# Designing a minibinder against CyaY

A tryptophan sits among the β-strands of the iron-sulfur cluster assembly protein CyaY, presenting a broad aromatic ring to a would-be partner. It belongs to the site studied here, which a 75-residue minibinder approached with its helices and a short strand. All structures and outcomes below came from computer prediction, and none was measured in an experiment.

Target sequence: MEIKVFHQLADTLFDEIERDIDTFAEQFDTDIDFESHGNVITITFENNNKIIINTQEPLLQIWMATPQQGYHFENKEGNWICNRSGIPFKQLFSQSVINQIKD

Starting binder sequence: MSAPEMIDMFQYYFILAAHQGDPEALVKAIRYFERLAKRLSEEELRALIRKAMRIYLEAVATAGQPKRRSLKDLR

Folding the sequences together gives this model.
């Protein structure tokens, strides 16, 4: 994978994350904030817990860190897939957000 | 707590410390690192150090970039 393609795919994912955060905030009637700085998004929940999503450019990976565990994603034919579990990013991200809201 | 769980917690707090300059997160990251250093093999500890270096280098790379925040918190 070329580095330019990685950046395009990562930018697309980050845009989706920001829209999904707003959707979750409305769906659960809760305050969820984000801050995007370079290749890092930090999502802050009402309990002050955070989810951090960042690029790891030398590895062509996306990392998601939560208070419970971390995930590493590789792009497989346009899909970001966890390299430990094989579960798509969107599923793990949604589960992680819901866990933080309910915590 | 298992070693993989402690590695994930180290990553979480080290990212906060490196990217946001959070001193409490740095203290927590150091405490997890010290616990891991007692339990990890030399090879595993090198892998942990490489992970920390990647986190740090990303923080340096982003330091000069503009921040963007959700708009709903503006008052």
């Amino acid at each position: 994978m070329e580095i330019k393609v990685f950046h395009q795919l990562a930018d697309t994912l980050f845009d989706e994350i920001e829209r999904d955060i707003d959707t979750f905030a409305e769906q659960f009637d809760t305050d969820i904030d984000f801050e995007s700085h370079g290749n890092v998004i930090t999502i802050t929940f009402e309990n002050n817990n955070k989810i951090i999503i960042n690029t790891q450019e030398p590895l062509l990976q996306i990392w998601m860190a939560t208070p419970q565990q971390g995930y590493h994603f590789e792009n497989k034919e346009g899909n970001w897939i966890c390299n430990r579990s094989g579960i798509p990013f969107k599923q793990l991200f949604s589960q992680s957000v819901i866990n933080q809201i309910k915590d | 707590m298992s070693a993989p769980e402690m590695i994930d917690m180290f990553q979480y707090y080290f990212i906060l410390a490196a990217h946001q300059g959070d001193p409490e997160a740095l203290v927590k990251a150091i405490r997890y690192f010290e616990r891991l250093a007692k339990r990890l093999s030399e090879e595993e500890l090198r892998a942990l150090i490489r992970k920390a270096m990647r986190i740090y280098l990303e923080a340096v790379a982003t330091a000069g970039q503009p921040k963007r925040r959700s708009l709903k918190d503006l008052r």

In the starting model, the binder's first helix lay across the target's sheet. Binder Q11 rested against that tryptophan, target W63, while binder Y12, I15 and L16 gathered around target I52. The binder's third helix also reached W63, and its short strand ran beside target residues F34 to H37. Each round tested one or more binder mutations on the running best, which at first was this starting design.

## Round 1: D to Y at position 8, Y to Q at position 12, R to W at position 54

These three mutations together made the modelled interaction much weaker, and were discarded. In the first helix, binder D8 had formed a salt bridge with target R84 and a hydrogen bond to the backbone of G70. Binder Y12 had lain against target K50, I52 and A65 to P67, and hydrogen-bonded to the K50 backbone. In the third helix, binder R54 had touched target L59.

The variant could not be placed reliably, so its new contacts were unknown. Losing either the negative charge or the well-surrounded ring could have been costly, but no single mutation could be blamed.

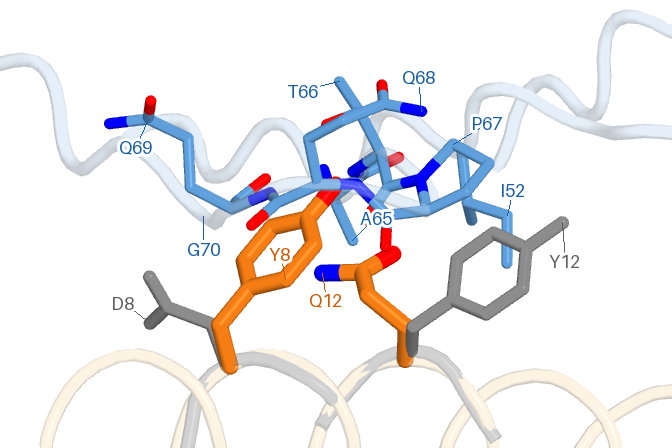
D to Y at position 8 and Y to Q at position 12, laid onto the earlier pose near target I52, A65, P67 and G70, with old side chains gray, new ones orange and target residues blue. Only one of the repeated predictions is pictured each time, with dashes for its possible hydrogen bonds; some don't hold up in repeat predictions, and the text doesn't count them.

## Round 2: H to Y at position 19

With tyrosine in place of histidine at position 19, the design scored about level with the running best and was not kept. Both rings, in the first helix, rested against target V40, so the larger one found no new partner. Elsewhere, binder Y12 lost touch with target I52, while binder D73 no longer sat close to the similarly charged target D33. That loss and that relief may have offset each other.

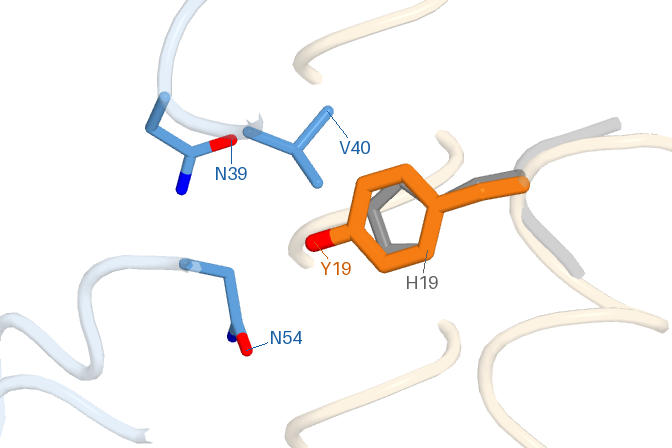
H to Y at position 19, with target N39, V40 and N54.

## Round 3: K to L at position 51

Changing K to L at position 51 made the modelled interaction much stronger, and this design became the running best. The lysine, in the third helix, had leaned on target W63 with its positive charge near target R84. Leucine only grazed target Q56, so the gain probably came from removing repulsion more than from new hydrophobic contact.

The surrounding interface also shifted. Binder D8 traded its hydrogen bond to the target G70 backbone for one to H72, binder Q11 gained a hydrogen bond to target Q56, and binder K72 formed a salt bridge with target D31. Binder Q20 lost its bond to target T42, and binder I55 left W63.

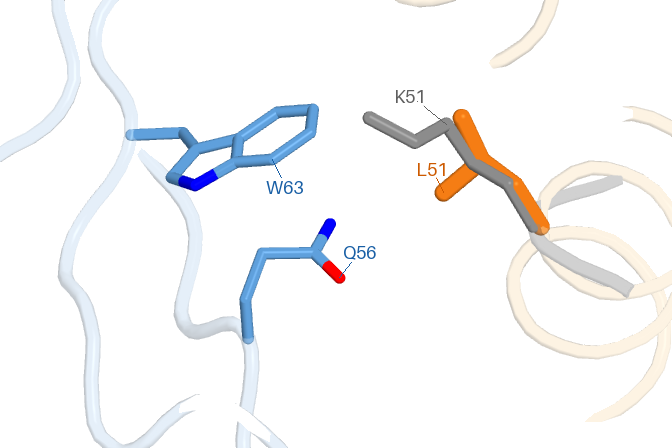
K to L at position 51, with the old binder laid onto the new pose beside target Q56 and W63.

## Round 4: D to F at position 8, L to A at position 51, Q to V at position 65

This trio scored far below the running best and was dropped. Phenylalanine could not reproduce the bonds of binder D8 to target H72 and R84. Alanine shortened a side chain that had only brushed target Q56. Binder Q65, in a loop, had hydrogen-bonded to target H37 through its backbone, which valine could in principle also do.

No dependable pose emerged. As in round 1, an aromatic ring at position 8 was a suspect, but the accompanying mutations left the cause open.

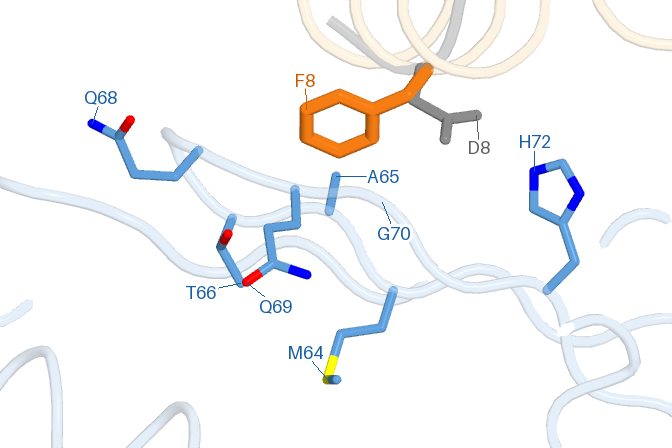
D to F at position 8, with target A65, T66, Q69, G70 and H72.

## Round 5: H to Y at position 19

Tried again, now alongside L51, H to Y at position 19 weakened the modelled interaction and was set aside. Histidine had made only glancing contact with target V40, whereas tyrosine settled against it and hydrogen-bonded to target N39. These contacts did not explain the decline. A mutation can look attractive locally without improving the prediction for the whole complex.

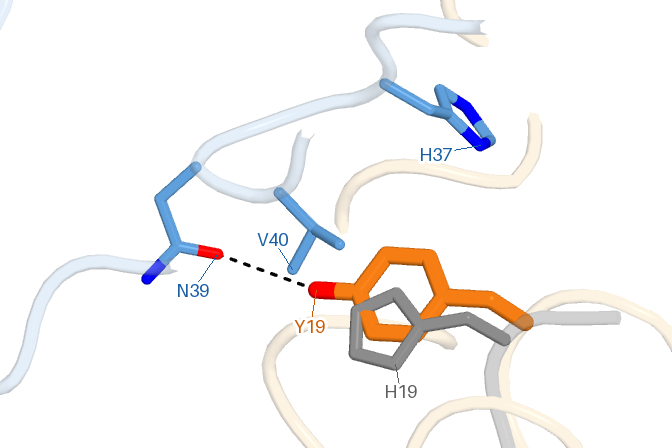
H to Y at position 19, with target H37, N39 and V40.

## Round 6: L to E at position 16

Glutamate in place of leucine at position 16 left the modelled interaction far weaker, so leucine stayed. From the first helix, binder L16 had nestled against target K50 and I52. The variant had no trustworthy placement on the target.

A nearby lysine might seem to invite an acid, but much of a lysine side chain is hydrocarbon, and isoleucine offers nothing to a charge. The likely explanation was that this patch needed nonpolar cover, and that a carboxylate was costly to bury there.

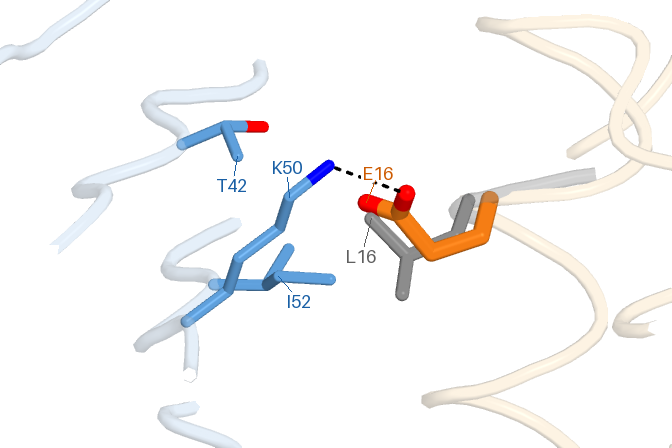
L to E at position 16, with target T42, K50 and I52.

## Round 7: E to R at position 34

The design with E to R at position 34 scored below the running best and was rejected. This position lay in the binder's second helix, and neither side chain made lasting contact with the target. A charge reversal can act on the binder's own fold or over longer distances, but the contacts offered no explanation here.

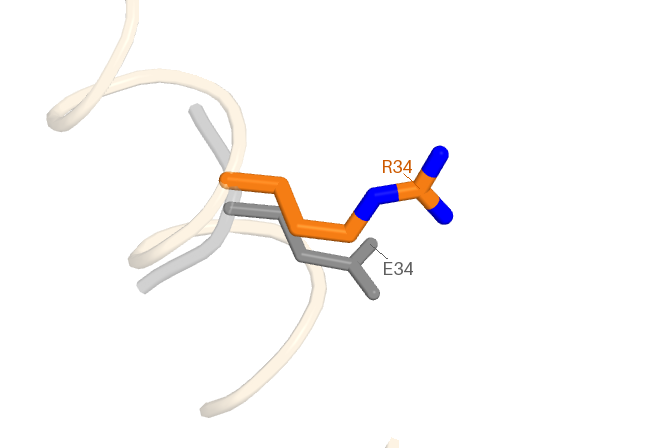
E to R at position 34, with no target residue near enough to be drawn.

## Round 8: Q to E at position 11

The modelled interaction got weaker when Q became E at position 11, and the mutation was not carried forward. Glutamate still lay against target W63 but lacked the glutamine's hydrogen bond to target Q56. Nearby, binder D8 lost its bond to target H72 and returned toward Q69 and the G70 backbone.

The two side chains are almost the same size, which pointed to charge as the difficulty. An acid beside the tryptophan, one helical turn from binder D8, may have disturbed the local polar network.

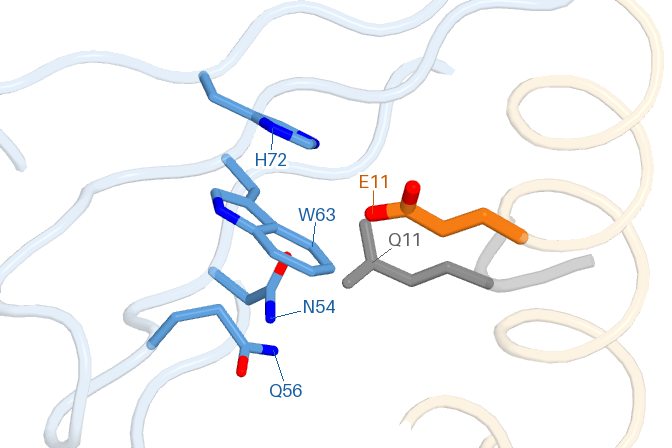
Q to E at position 11, with target N54, Q56, W63 and H72.

## Round 9: A to N at position 63

Replacing A with N at position 63 left the modelled interaction essentially unchanged, and alanine was retained. In this binder loop, both residues merely skimmed target H37. The added amide found no hydrogen-bonding partner on the target, consistent with a position on the margin of the interface.

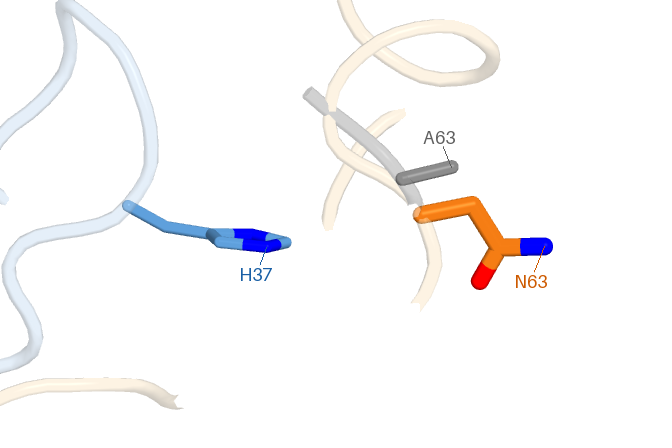
A to N at position 63, beside target H37.

## Round 10: H to Y at position 19, E to R at position 34, P to G at position 66

Together these mutations strengthened the modelled interaction, and all were carried into the new running best. Binder Y19 lay against target H37 and V40, where histidine had only brushed V40. Binder R34 remained away from the target. Binder G66, just before the short strand, lightly touched target S36 as well as the H37 that proline had grazed.

The strand's contacts rearranged. Binder K67 gave up its salt bridge and side-chain contact with target E35 and made a backbone hydrogen bond with S36. Binder R68 gained a salt bridge with target D33 and contact with E35, while binder Q65 lost its backbone bond to H37.

Glycine permits backbone angles that proline forbids, and may have let the strand settle differently. It was never tested alone, however, and the other two mutations had each scored below the same running best separately. The credit therefore belonged to the combination.

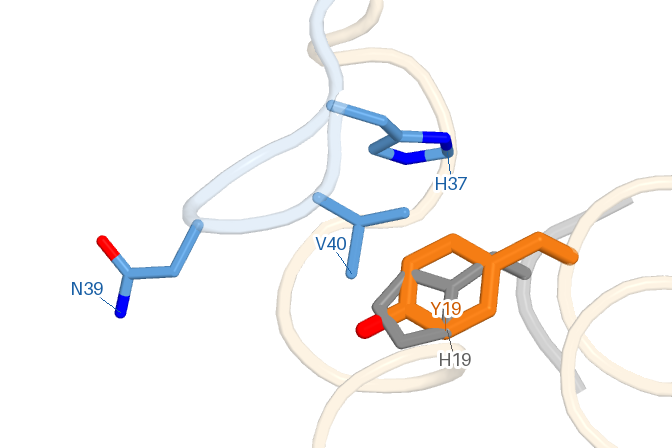
H to Y at position 19, with target H37, N39 and V40.

## Round 11: R to K at position 68

Swapping R for K at position 68 made little difference to the modelled interaction, so arginine remained. Lysine kept the strand's contact with target E35 but lost the salt bridge to D33, which instead hydrogen-bonded to binder S70. That particular bridge appeared dispensable, at least while a positive side chain still faced this acidic edge.

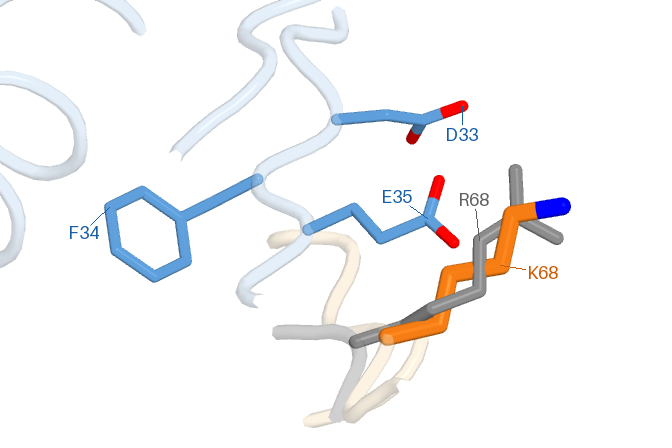
R to K at position 68, with target D33, F34 and E35.

## Round 12: D to W at position 8

On its own, D to W at position 8 put the design far below the running best, and it was abandoned. The aspartate had sat against target G70 and H72, hydrogen-bonded to W63 and H72, and formed a salt bridge with R84. With tryptophan, the prediction could not settle on a reliable complex.

This round isolated a position that rounds 1 and 4 had changed only in company. All three outcomes fitted the inference that this polar niche suited a small acid and could not accommodate a bulky aromatic ring. They did not separate the effect of size from that of charge.

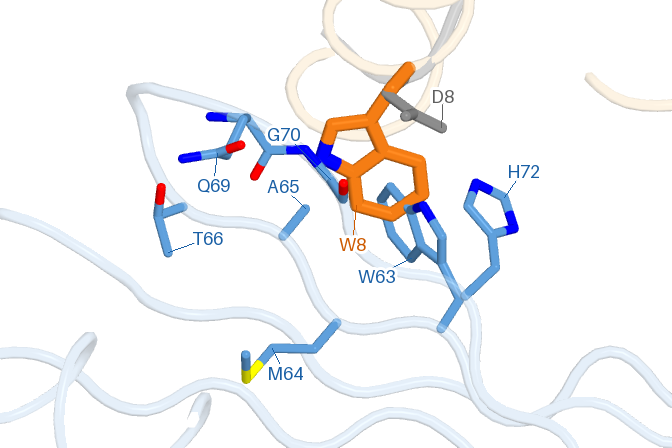
D to W at position 8, laid onto the earlier pose near target W63, Q69, G70 and H72.

## Round 13: Y to F at position 19

The modelled interaction held steady with Y to F at position 19, and tyrosine stayed in the running best. Phenylalanine lay against target H37 and V40 just as tyrosine had. The hydroxyl therefore seemed to add little, in keeping with round 5, where tyrosine's hydrogen bond had brought no advantage.

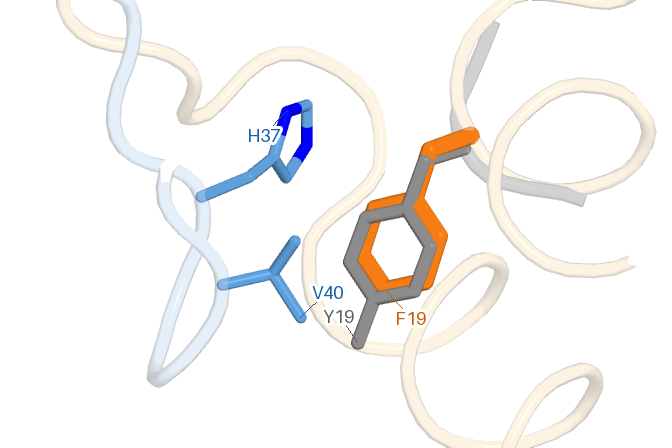
Y to F at position 19, with target H37 and V40.

## Round 14: R to E at position 68

Reversing the charge with R to E at position 68 gave a weaker modelled interaction, and the variant was discarded. Arginine had paired with target D33 and rested along E35, whereas glutamate kept no consistent target contact. The neighboring backbone hydrogen bond between binder K67 and target S36 also disappeared.

Repulsion from the acidic edge probably loosened the strand. Since lysine had been tolerated, the sign of the charge seemed more important than the side chain's exact shape.

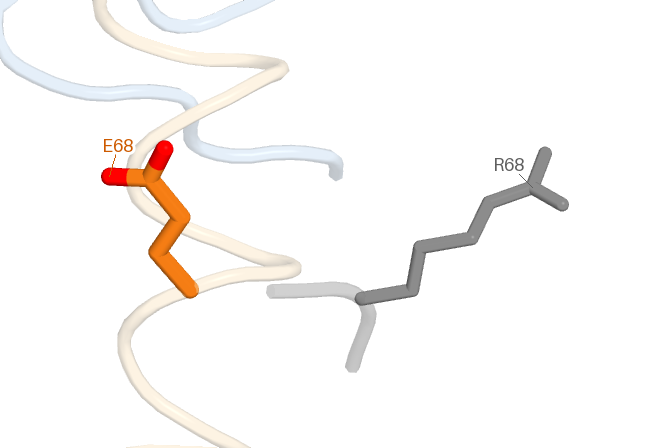
R to E at position 68, with the old binder laid onto the new pose and no target residue near enough to be drawn.

## Round 15: Q to Y at position 11

Introducing Y for Q at position 11 dropped the design below the running best, so glutamine was kept. Tyrosine gave up the hydrogen bond to target Q56, made one to N54, and spread across N54, W63 and A65. Binder I15 also reached target V40, and binder R54 bonded to target Q56.

The broader contact did not account for the decline. The large ring may have strained the fit of the helix against the sheet, though that remained conjecture.

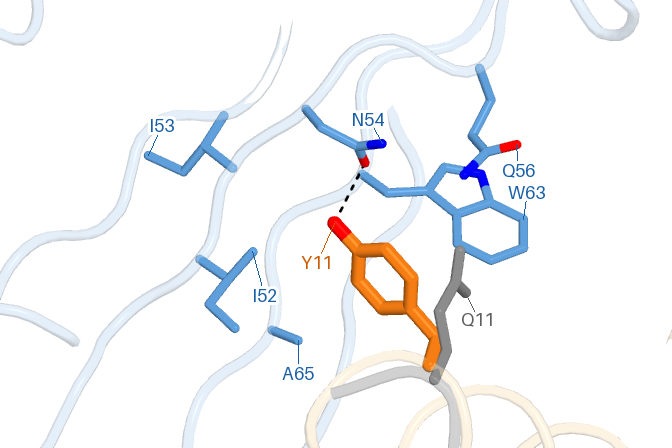
Q to Y at position 11, with target N54, Q56, W63 and A65.

## Round 16: Q to T at position 11

With Q to T at position 11, the design scored on a par with the running best and did not replace it. Threonine kept contact with target W63 but made no hydrogen bond to Q56, which binder R54 took up. Binder L51 now touched W63, and binder I15 touched target N54.

The glutamine's own hydrogen bond thus appeared replaceable. Taken with glutamate and tyrosine, this suggested that position 11 preferred a neutral side chain of modest size.

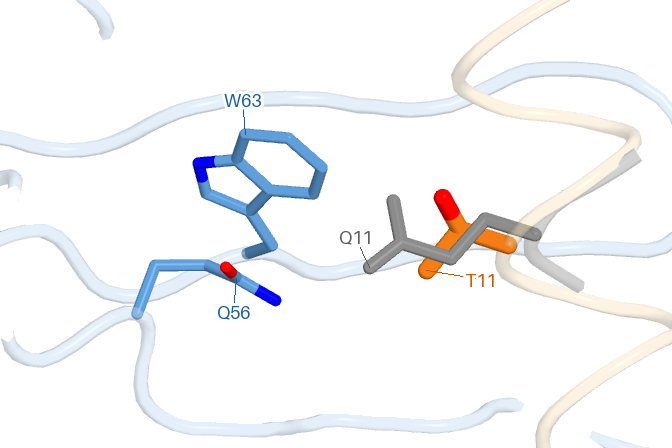
Q to T at position 11, with target Q56 and W63.

## The final design

The overall best was the design from round 10. It carried K to L at position 51, H to Y at position 19, E to R at position 34 and P to G at position 66. It scored far above the starting design, and its interface was predicted with confidence.

Final binder sequence: MSAPEMIDMFQYYFILAAYQGDPEALVKAIRYFRRLAKRLSEEELRALIRLAMRIYLEAVATAGQGKRRSLKDLR

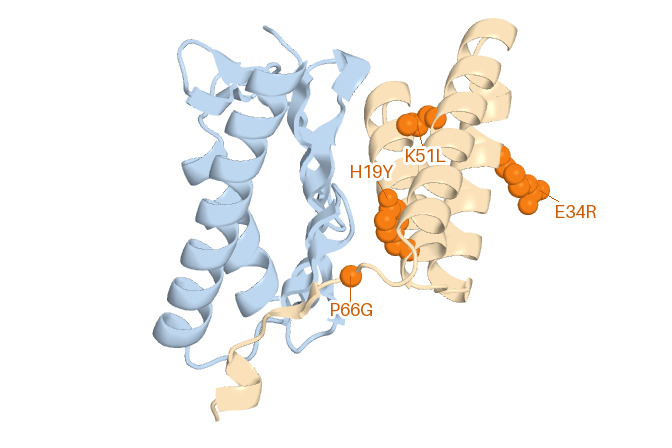
The whole final complex, with the target pale blue, the binder pale orange and side chains that differ from the start shown as orange spheres.

## What this target wants from a binder

The predictions favor a helix laid across the CyaY sheet, with a small acid at binder position 8 to meet target W63, H72 and R84. Position 11, beside W63, suits a modest neutral residue such as glutamine or threonine. Binder Y12, I15 and L16 supply the nonpolar cover around target I52, although only L16 was tested alone. At position 19, tyrosine and phenylalanine serve about equally against target H37 and V40.

They also favor a short strand that pairs its backbone with target F34 and S36 and brings positive charge to the acidic edge. Arginine or lysine works at binder position 68, and in the final model binder R69 and R75 formed salt bridges with target E18 and D31. Glycine at position 66 is supported only in combination with Y19 and R34.

Positive charge is not favored everywhere: at binder position 51, where lysine approached target R84, leucine was predicted to do much better. The other things to avoid, by these predictions, are aromatic bulk at positions 8 and 11 and acidic side chains at positions 11, 16 and 68.